# Mutating a nanobody against bacterial arsenate reductase

Target, bacterial arsenate reductase (possibly one domain of it): MRVGEEVSAGKVKIGAEEALELARSVSKILVARGKKLVEFDMRRSPPPDDELLGLILGRSGTLRAPAIRTGKTLLVGFNEEAYRRVFG

Starting nanobody: QVQLVESGGGMVQPGGSLRLSCAASGFTFSDSVFSWVRRAPGKGPEWVSTIFDDSSEIYYADSVKGRFTISRDNAKNTLYLQMNSLKPEDTALYYCARLSSGFGFEDGPIHWGQGTQVTVSS

Predicted starting complex, target first:
Amino acid sequence: MRVGEEVSAGKVKIGAEEALELARSVSKILVARGKKLVEFDMRRSPPPDDELLGLILGRSGTLRAPAIRTGKTLLVGFNEEAYRRVFG
Amino acid sequence: QVQLVESGGGMVQPGGSLRLSCAASGFTFSDSVFSWVRRAPGKGPEWVSTIFDDSSEIYYADSVKGRFTISRDNAKNTLYLQMNSLKPEDTALYYCARLSSGFGFEDGPIHWGQGTQVTVSS
């Protein structure tokens, strides 16, 4: 896989294929569902693509905002606990 | 080389205000996501606020919501934190942090400045 784009995930609309590529580049995904946080271990037990996309894409079929990658962790949607965990 | 330099800290009484600045260099500022993070005495890092590259996405920790305002000036490569209604529990070393974008970047740590001290005391 080749990665060379200089764009922020929170600014650019990212479709399903690119979202899966991003998800495969990390070892952990934290997905906000309101105040709840769903965690995926992408190295040991990656979910099926359809399950993952159902959680990380919005109604438009693009990656839910906000989204950030930091190190080997992808955060999708805003969740304060997730942000505290990344910085703590 | 990425550099982040915080300033604007100081001593202030409860109820007072301070404006922190973070001067950035060594990368494309306008494409970056930034956070403010603080470390109070005897505690680990605490996330304060995040602002995305187009400023349309801004998020705050519940403990500062309504009192602090994050902003950015892409023309000056500078991030700001306006802190109003300061409380003793806001006493901390405040860091700006540059986050990796979601694509096209090497795996790497969050880039940190050296921090600026804020002390809220009678």
């Amino acid at each position: 896989m080749r990665v060379g784009e200089e764009v922020s995930a929170g600014k650019v609309k990212i479709g399903a294929e690119e979202a899966l590529e991003l998800a495969r580049s990390v070892s952990k995904i934290l997905v906000a569902r309101g105040k709840k946080l769903v965690e995926f271990d992408m190295r040991r037990s990656p979910p099926p693509d359809d399950e993952l996309l159902g959680l990380i894409l919005g109604r438009s079929g693009t990656l839910r905002a906000p989204a950030i990658r930091t190190g080997k962790t992808l955060l999708v949607g805003f969740n304060e606990e997730a942000y505290r965990r990344v910085f703590g | 080389q990425v550099q982040l330099v915080e300033s604007g800290g100081g001593m202030v009484q409860p109820g007072g205000s301070l404006r922190l600045s973070c001067a950035a260099s060594g990368f494309t500022f306008s494409d970056s996501v930034f956070s403010w993070v603080r470390r109070a005495p005897g505690k680990g890092p605490e996330w304060v606020s995040t602002i995305f590259d187009d400023s349309s996405e801004i998020y705050y920790a519940d403990s500062v919501k309504g009192r602090f305002t994050i902003s950015r000036d892409n023309a000056k490569n500078t991030l700001y934190l306006q802190m109003n209604s300061l409380k003793p529990e806001d006493t901390a070393l405040y860091y700006c942090a540059r986050l990796s974008s979601g694509f096209g970047f090497e795996d790497g740590p969050i880039h940190w400045g050296q921090g600026t001290q804020v002390t809220v005391s009678s």

The site centers on target Ile68, in a strand, Pro66 and Phe78, in loops, and the helical Tyr83 and Phe87. The binder's framework supplies much of the contact: Trp47 lies across the aromatic residues, Val37 and Trp112 meet target Phe87, and Glu46 forms a salt bridge with target Arg84.

All structures and binding effects here come from a model, with nothing measured experimentally. Numbering is sequential along each chain, not by an antibody scheme, and residues belong to the binder unless marked as the target's.

## Trial 1: Ala97 to threonine, Gly108 to alanine

With threonine in place of Ala97 and alanine in place of Gly108, both in CDR3, computed binding goes down sharply. The original residues only graze target Phe87 and Gly71, respectively, and the variant cannot be placed reliably. Added bulk may disturb the loop, but neither mutation is isolated.

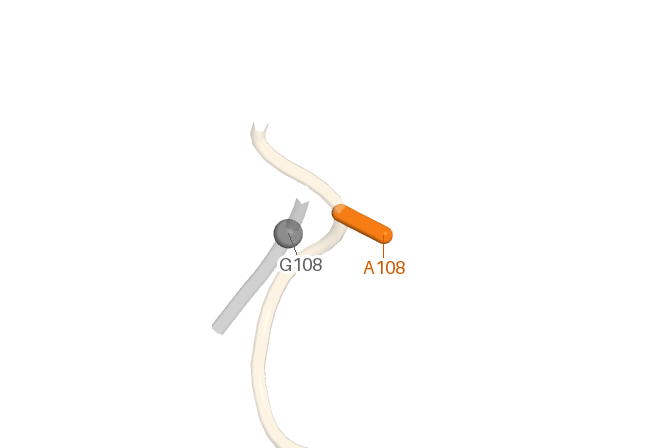
Alanine in place of Gly108, overlaid on the parent's pose, with the old residue gray, the new orange and no target residue (blue elsewhere) near enough to draw. Here and below, any dashes link polar atoms that lie close in one sampled model; the text counts only contacts that most of the models share.

## Trial 2: Pro109 to glycine

Glycine in place of Pro109 in CDR3 is far inferior by the score. The proline has no stable target contact, yet without it no dependable pose emerges. Contacts do not explain this, though glycine may loosen the loop.

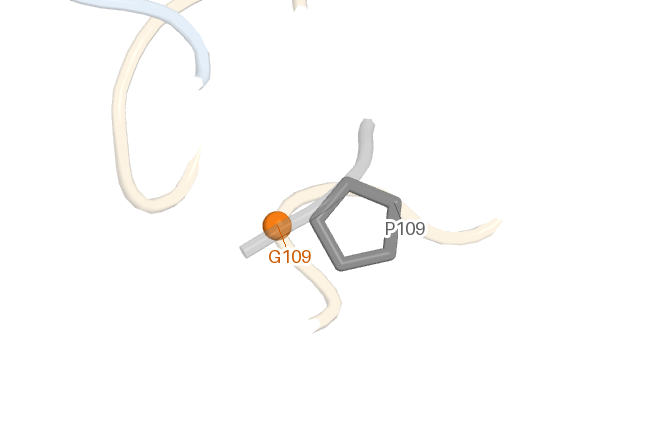
Glycine in place of Pro109, overlaid on the parent's pose, with no target residue in drawing range.

## Trial 3: Phe52 to glycine

Glycine in place of Phe52 in CDR2 is predicted to destabilize the complex. The ring rests against target Pro66 and Ile68, and the variant has no well-defined placement, plausibly because this hydrophobic patch loses its cover.

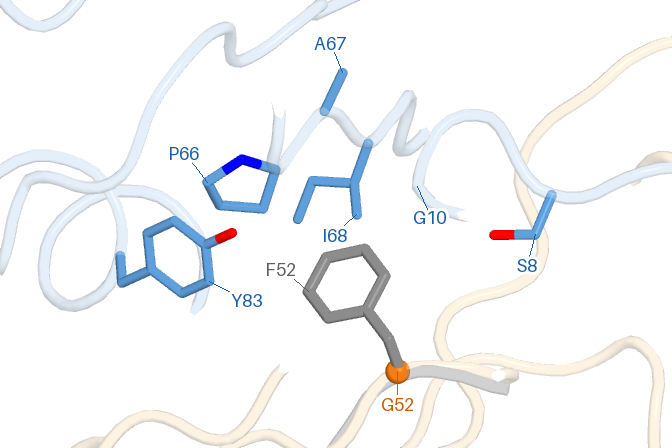
Glycine in place of Phe52, overlaid on the parent's pose, near target Pro66, Ile68 and Tyr83.

## Trial 4: Asp53 to proline, Pro109 to glycine

Proline in place of Asp53 in CDR2, with glycine in place of Pro109 in CDR3, is superior by the score. Pro53 trades a hydrogen bond to target Ser8 for packing against it, Gly109 brushes target Thr70, and Val33 gains contact with target Ile68. Since Gly109 alone fares badly, Pro53 appears to make the difference, perhaps by stiffening CDR2. Both mutations enter the parent sequence, the best design so far.

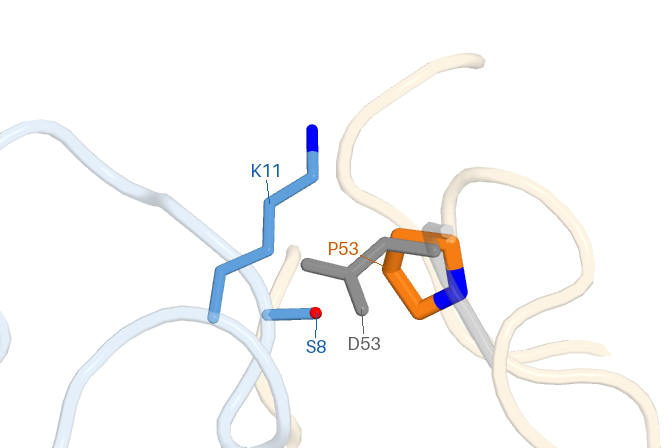
Proline in place of Asp53, beside target Ser8 and Lys11.

## Trial 5: Phe52 to methionine, Glu106 to leucine

With methionine in place of Phe52 in CDR2 and leucine in place of Glu106 in CDR3, computed binding goes down. Met52 still reaches target Pro66, but the pose shifts and both it and Val33 lose target Ile68. Position 106 only skims target Arg69 either way, so the missing ring is the likelier cause.

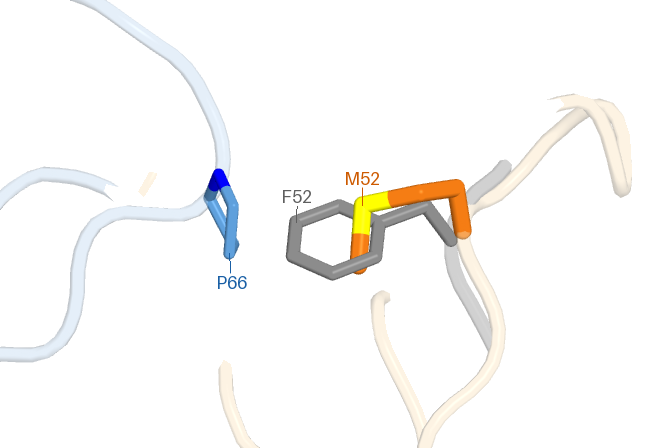
Methionine in place of Phe52 near target Pro66, with the parent overlaid on the new pose.

## Trial 6: Gly102 to proline, Phe103 to leucine, Gly109 to threonine

In CDR3, proline in place of Gly102, leucine in place of Phe103 and threonine in place of Gly109 are together predicted to stabilize the complex. The binder repositions, Pro102 gains target Ala67, and position 103 moves from target Val7 to Val12 and Ile14. Thr109 makes no lasting contact. A firmer loop may fit this nonpolar surface better, though credit cannot be divided. All three are carried forward.

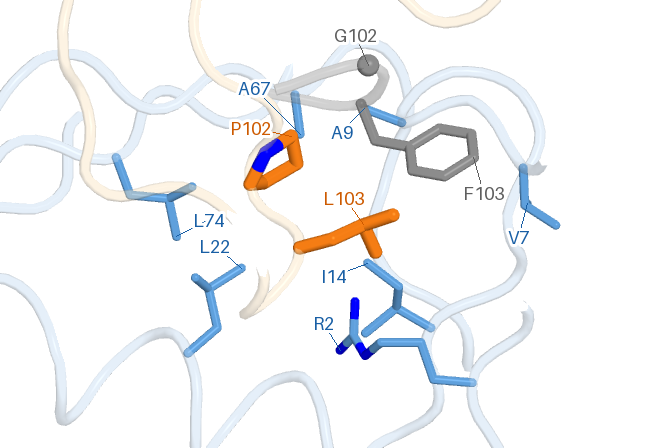
Leucine in place of Phe103 and proline in place of Gly102 near target Val7, Ile14 and Ala67, with the parent overlaid on the new pose.

## Trial 7: Asp31 to serine, Tyr59 to threonine, Asp107 to lysine

Serine in place of Asp31 (CDR1), threonine in place of Tyr59 (CDR2) and lysine in place of Asp107 (CDR3) send computed binding steeply down. No reliable pose remains. Asp31 has no steady partner, whereas Tyr59 covers target Pro66 and Phe78, and Asp107 lies near target Arg69. Lost aromatic packing or charge repulsion could be responsible.

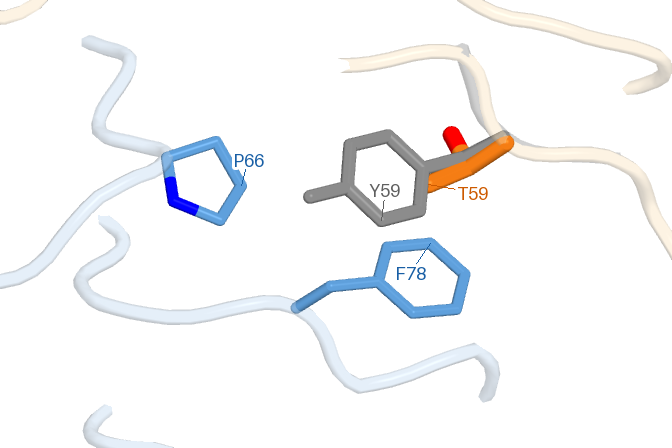
Threonine in place of Tyr59, overlaid on the parent's pose, beside target Pro66 and Phe78.

## Trial 8: Phe52 to glycine, Ser100 to proline, Ser101 to threonine

Glycine in place of Phe52 in CDR2, with proline in place of Ser100 and threonine in place of Ser101 in CDR3, is inferior by the score. Pro100 lies against target Arg69 and Thr70 and forms a backbone hydrogen bond with the former, while Thr101 touches that strand lightly. These gains apparently cannot offset position 52 losing target Pro66 and Ile68, and Leu103 losing target Val12.

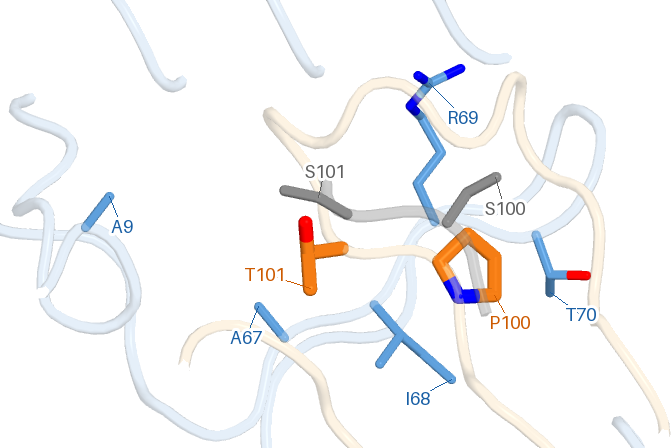
Proline in place of Ser100 and threonine in place of Ser101, along target Ala67 to Thr70.

## Trial 9: Thr50 to asparagine, Ser100 to glycine, Glu106 to threonine

Asparagine in place of Thr50 (CDR2), glycine in place of Ser100 and threonine in place of Glu106 (both CDR3) are predicted to destabilize the complex greatly. Asn50 keeps target Tyr83, but the other two lose their faint contact with target Arg69. The pose shifts and Phe52 leaves target Ile68. Greater polarity at 50 or a looser CDR3 may contribute.

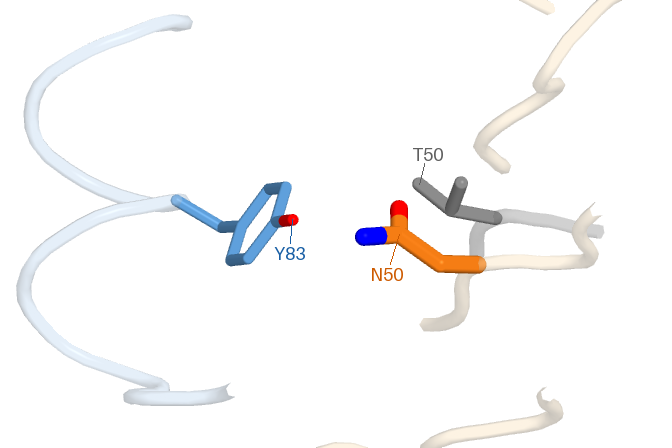
Asparagine in place of Thr50, beside target Tyr83.

## Trial 10: Thr50 to phenylalanine, Asp54 to glycine

With phenylalanine in place of Thr50 and glycine in place of Asp54, both in CDR2, computed binding goes far down. Phe50 reaches target Phe87 as well as Tyr83, and Gly54 grazes target Ala9. However, the binder moves, Ser35 and Val37 lose target Phe87, and Gly108 loses its backbone hydrogen bond to target Gly71. The large ring may crowd an already occupied space.

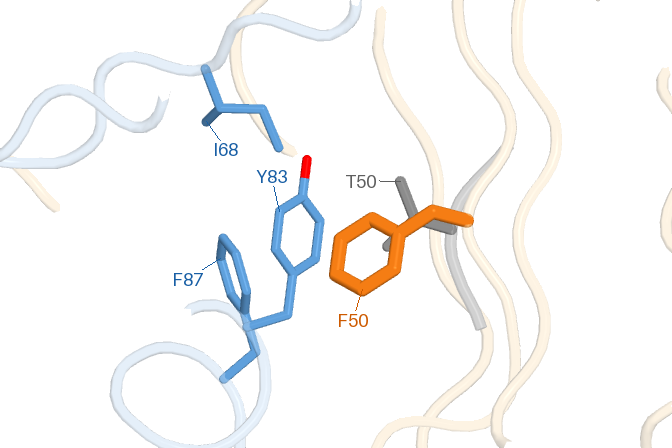
Phenylalanine in place of Thr50, among target Ile68, Tyr83 and Phe87.

## Trial 11: Ile110 to proline

Proline in place of Ile110 in CDR3 is inferior by the score. Packing against target Thr70 dwindles to a light touch, suggesting that proline lacks isoleucine's reach or bends the backbone unfavorably.

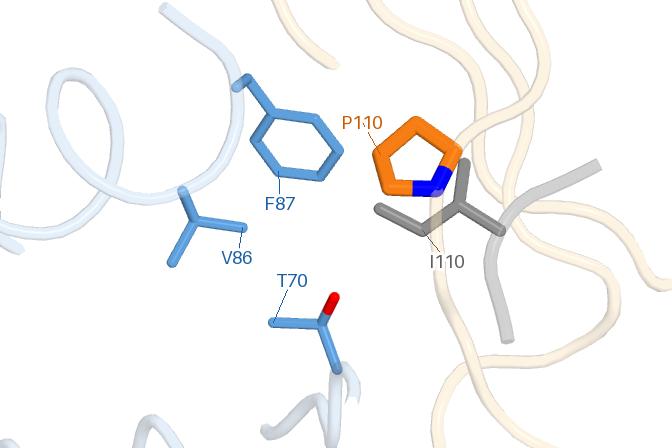
Proline in place of Ile110, near target Thr70, Val86 and Phe87.

## Trial 12: Phe52 to glycine

On the current parent sequence, glycine in place of Phe52 takes computed binding down. This CDR2 position loses target Pro66 and Ile68, while Ser100 gains a backbone hydrogen bond to target Arg69. Removing the ring is thus costly by itself and could account for trial 8.

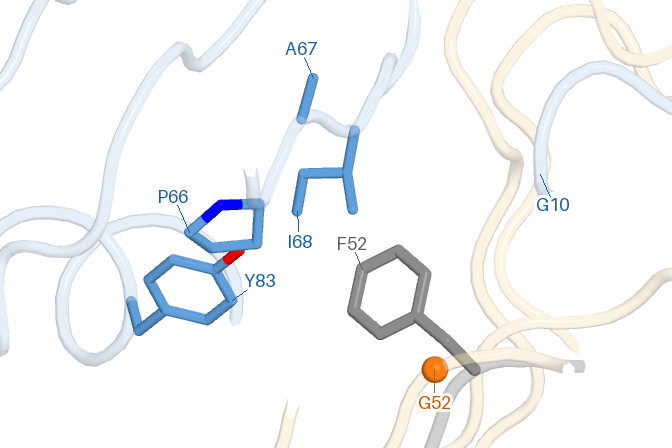
Glycine in place of Phe52, facing target Pro66, Ile68 and Tyr83.

## Trial 13: Val33 to isoleucine

Isoleucine in place of Val33 in CDR1 is predicted to stabilize the complex. One extra carbon turns a now marginal contact with target Ile68 into packing. CDR3 also seems to settle: target Arg69 gains a backbone hydrogen bond with Ser100 and a salt bridge with Asp107, and Pro102 reaches target Leu74. This apparently outweighs Ser35 losing target Phe87 and Leu103 losing target Val12. Ile33 joins the parent sequence.

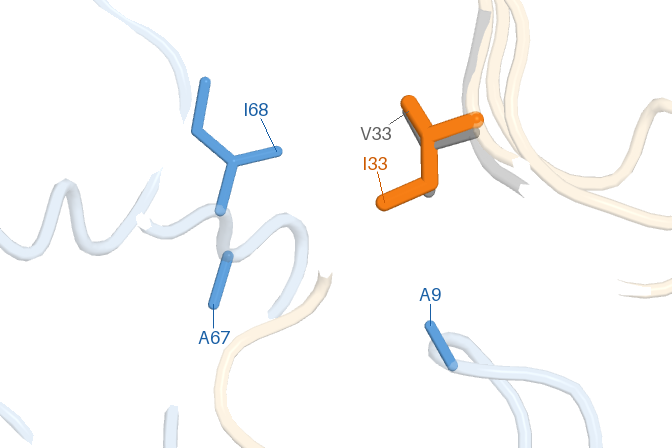
Isoleucine in place of Val33, beside target Ala9, Ala67 and Ile68.

## Trial 14: Asp107 to tryptophan

Tryptophan in place of Asp107 in CDR3 is greatly inferior by the score. The indole contacts target Leu22 and Arg69 but cannot keep the salt bridge. In the altered pose, Ile33 leaves target Ile68 and Ser100 loses its backbone bond. A small acid seems to suit this arginine better than aromatic bulk.

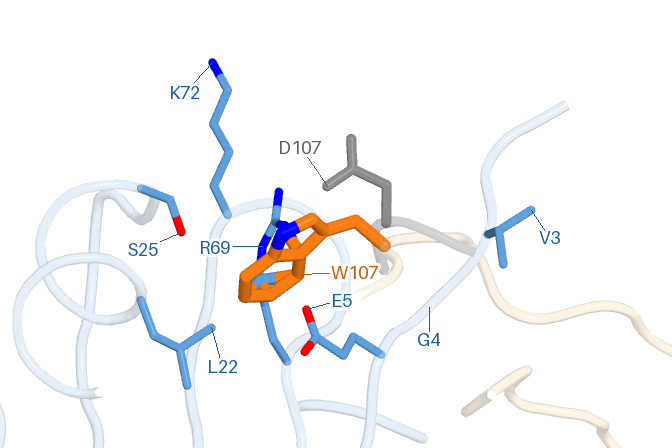
Tryptophan in place of Asp107, near target Leu22, Arg69 and Lys72.

## Trial 15: Gly108 to leucine

With leucine in place of Gly108 in CDR3, computed binding goes down heavily. Leucine retains the backbone bond to target Gly71 and adds packing against target Arg69 and Thr70. However, both the Ser100 hydrogen bond and the Asp107 salt bridge to that arginine disappear, suggesting that a side chain here displaces its neighbors.

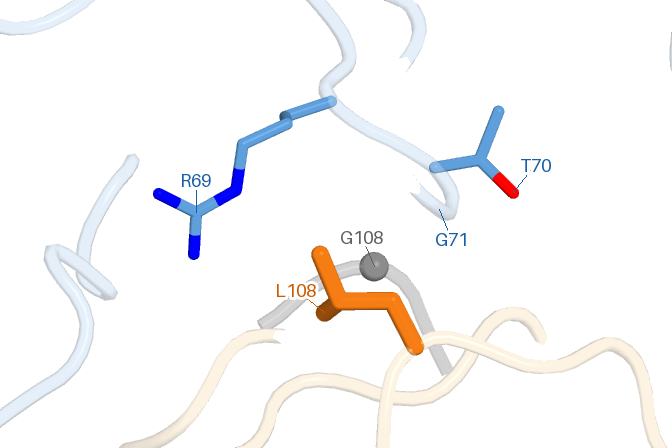
Leucine in place of Gly108, beside target Arg69, Thr70 and Gly71.

## Trial 16: Phe52 to glycine, Pro53 to glutamate, Phe105 to lysine

Glycine in place of Phe52 and glutamate in place of Pro53 in CDR2, plus lysine in place of Phe105 in CDR3, are predicted to destabilize the complex. Glu53 scarcely reaches target Lys11, and position 105 has no steady contact before or after. Losing the ring from target Pro66 and Ile68 probably contributes again, and Pro102 also slips off target Ile68 and Leu74.

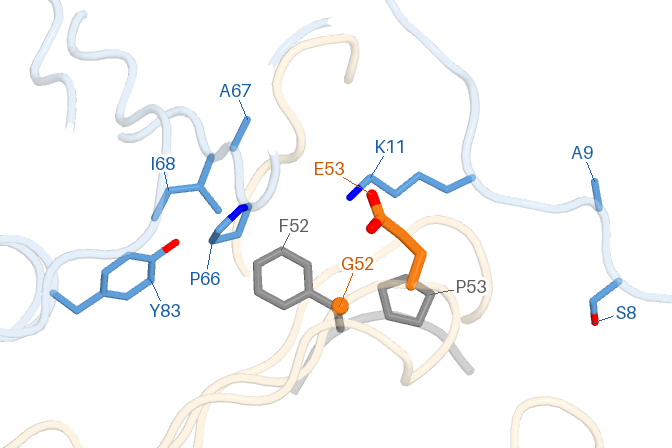
Glycine in place of Phe52 and glutamate in place of Pro53, near target Lys11, Pro66 and Ile68.

## Trial 17: Gly104 to leucine, Gly108 to tyrosine

Leucine in place of Gly104 and tyrosine in place of Gly108, both in CDR3, give a design far inferior by the score. Leu104 finds target Leu22 and Tyr108 leans on target Arg69, but the pose changes and the backbone bonds to target Gly71 and Arg69 are lost. This fits a need for glycine at 108, although Leu104 may share the blame.

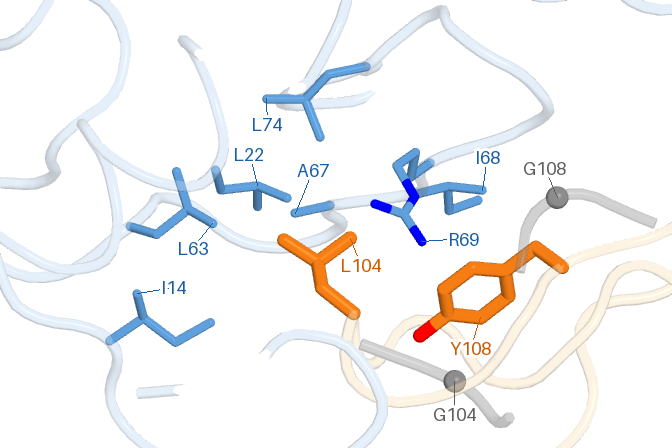
Tyrosine in place of Gly108 and leucine in place of Gly104 near target Leu22 and Arg69, with the parent overlaid on the new pose.

## The final design and what the target wants

The best design is that of trial 13: QVQLVESGGGMVQPGGSLRLSCAASGFTFSDSIFSWVRRAPGKGPEWVSTIFPDSSEIYYADSVKGRFTISRDNAKNTLYLQMNSLKPEDTALYYCARLSSPLGFEDGTIHWGQGTQVTVSS

It carries Ile33, Pro53, Pro102, Leu103 and Thr109, and its computed binding is far above that of the start.

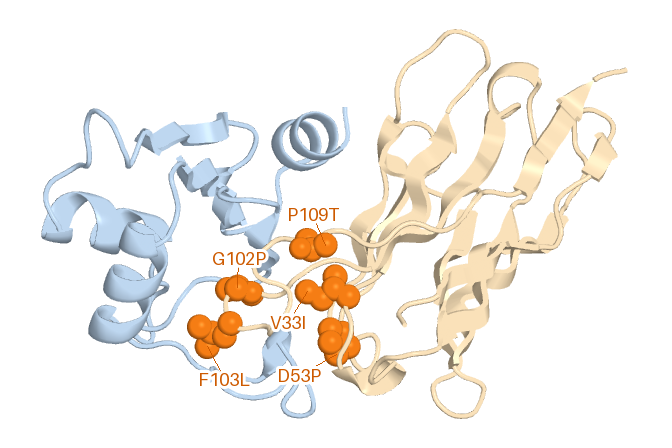
The final complex, with the target pale blue, the binder pale orange and side chains that differ from the start as orange spheres.

The predictions favor closely fitted hydrophobic cover: aromatic Phe52 and Tyr59 over target Pro66, aliphatic Ile33 and Leu99 on target Ile68, and Val37, Trp47, Ile110 and Trp112 around target Phe87. Pro102 and Leu103 extend it toward target Leu74 and Ile14. Support for the framework residues and Leu99 rests on contacts alone.

They also favor acids at 46 and 107, facing target Arg84 and Arg69, and backbone hydrogen bonds from Ser100 and Gly108 to target Arg69 and Gly71. They argue against removing the ring at 52, putting proline at 110, or adding bulk at 107, 108 and possibly 50. Extra packing appears to be a poor trade when it costs the polar bonds along the target's strand.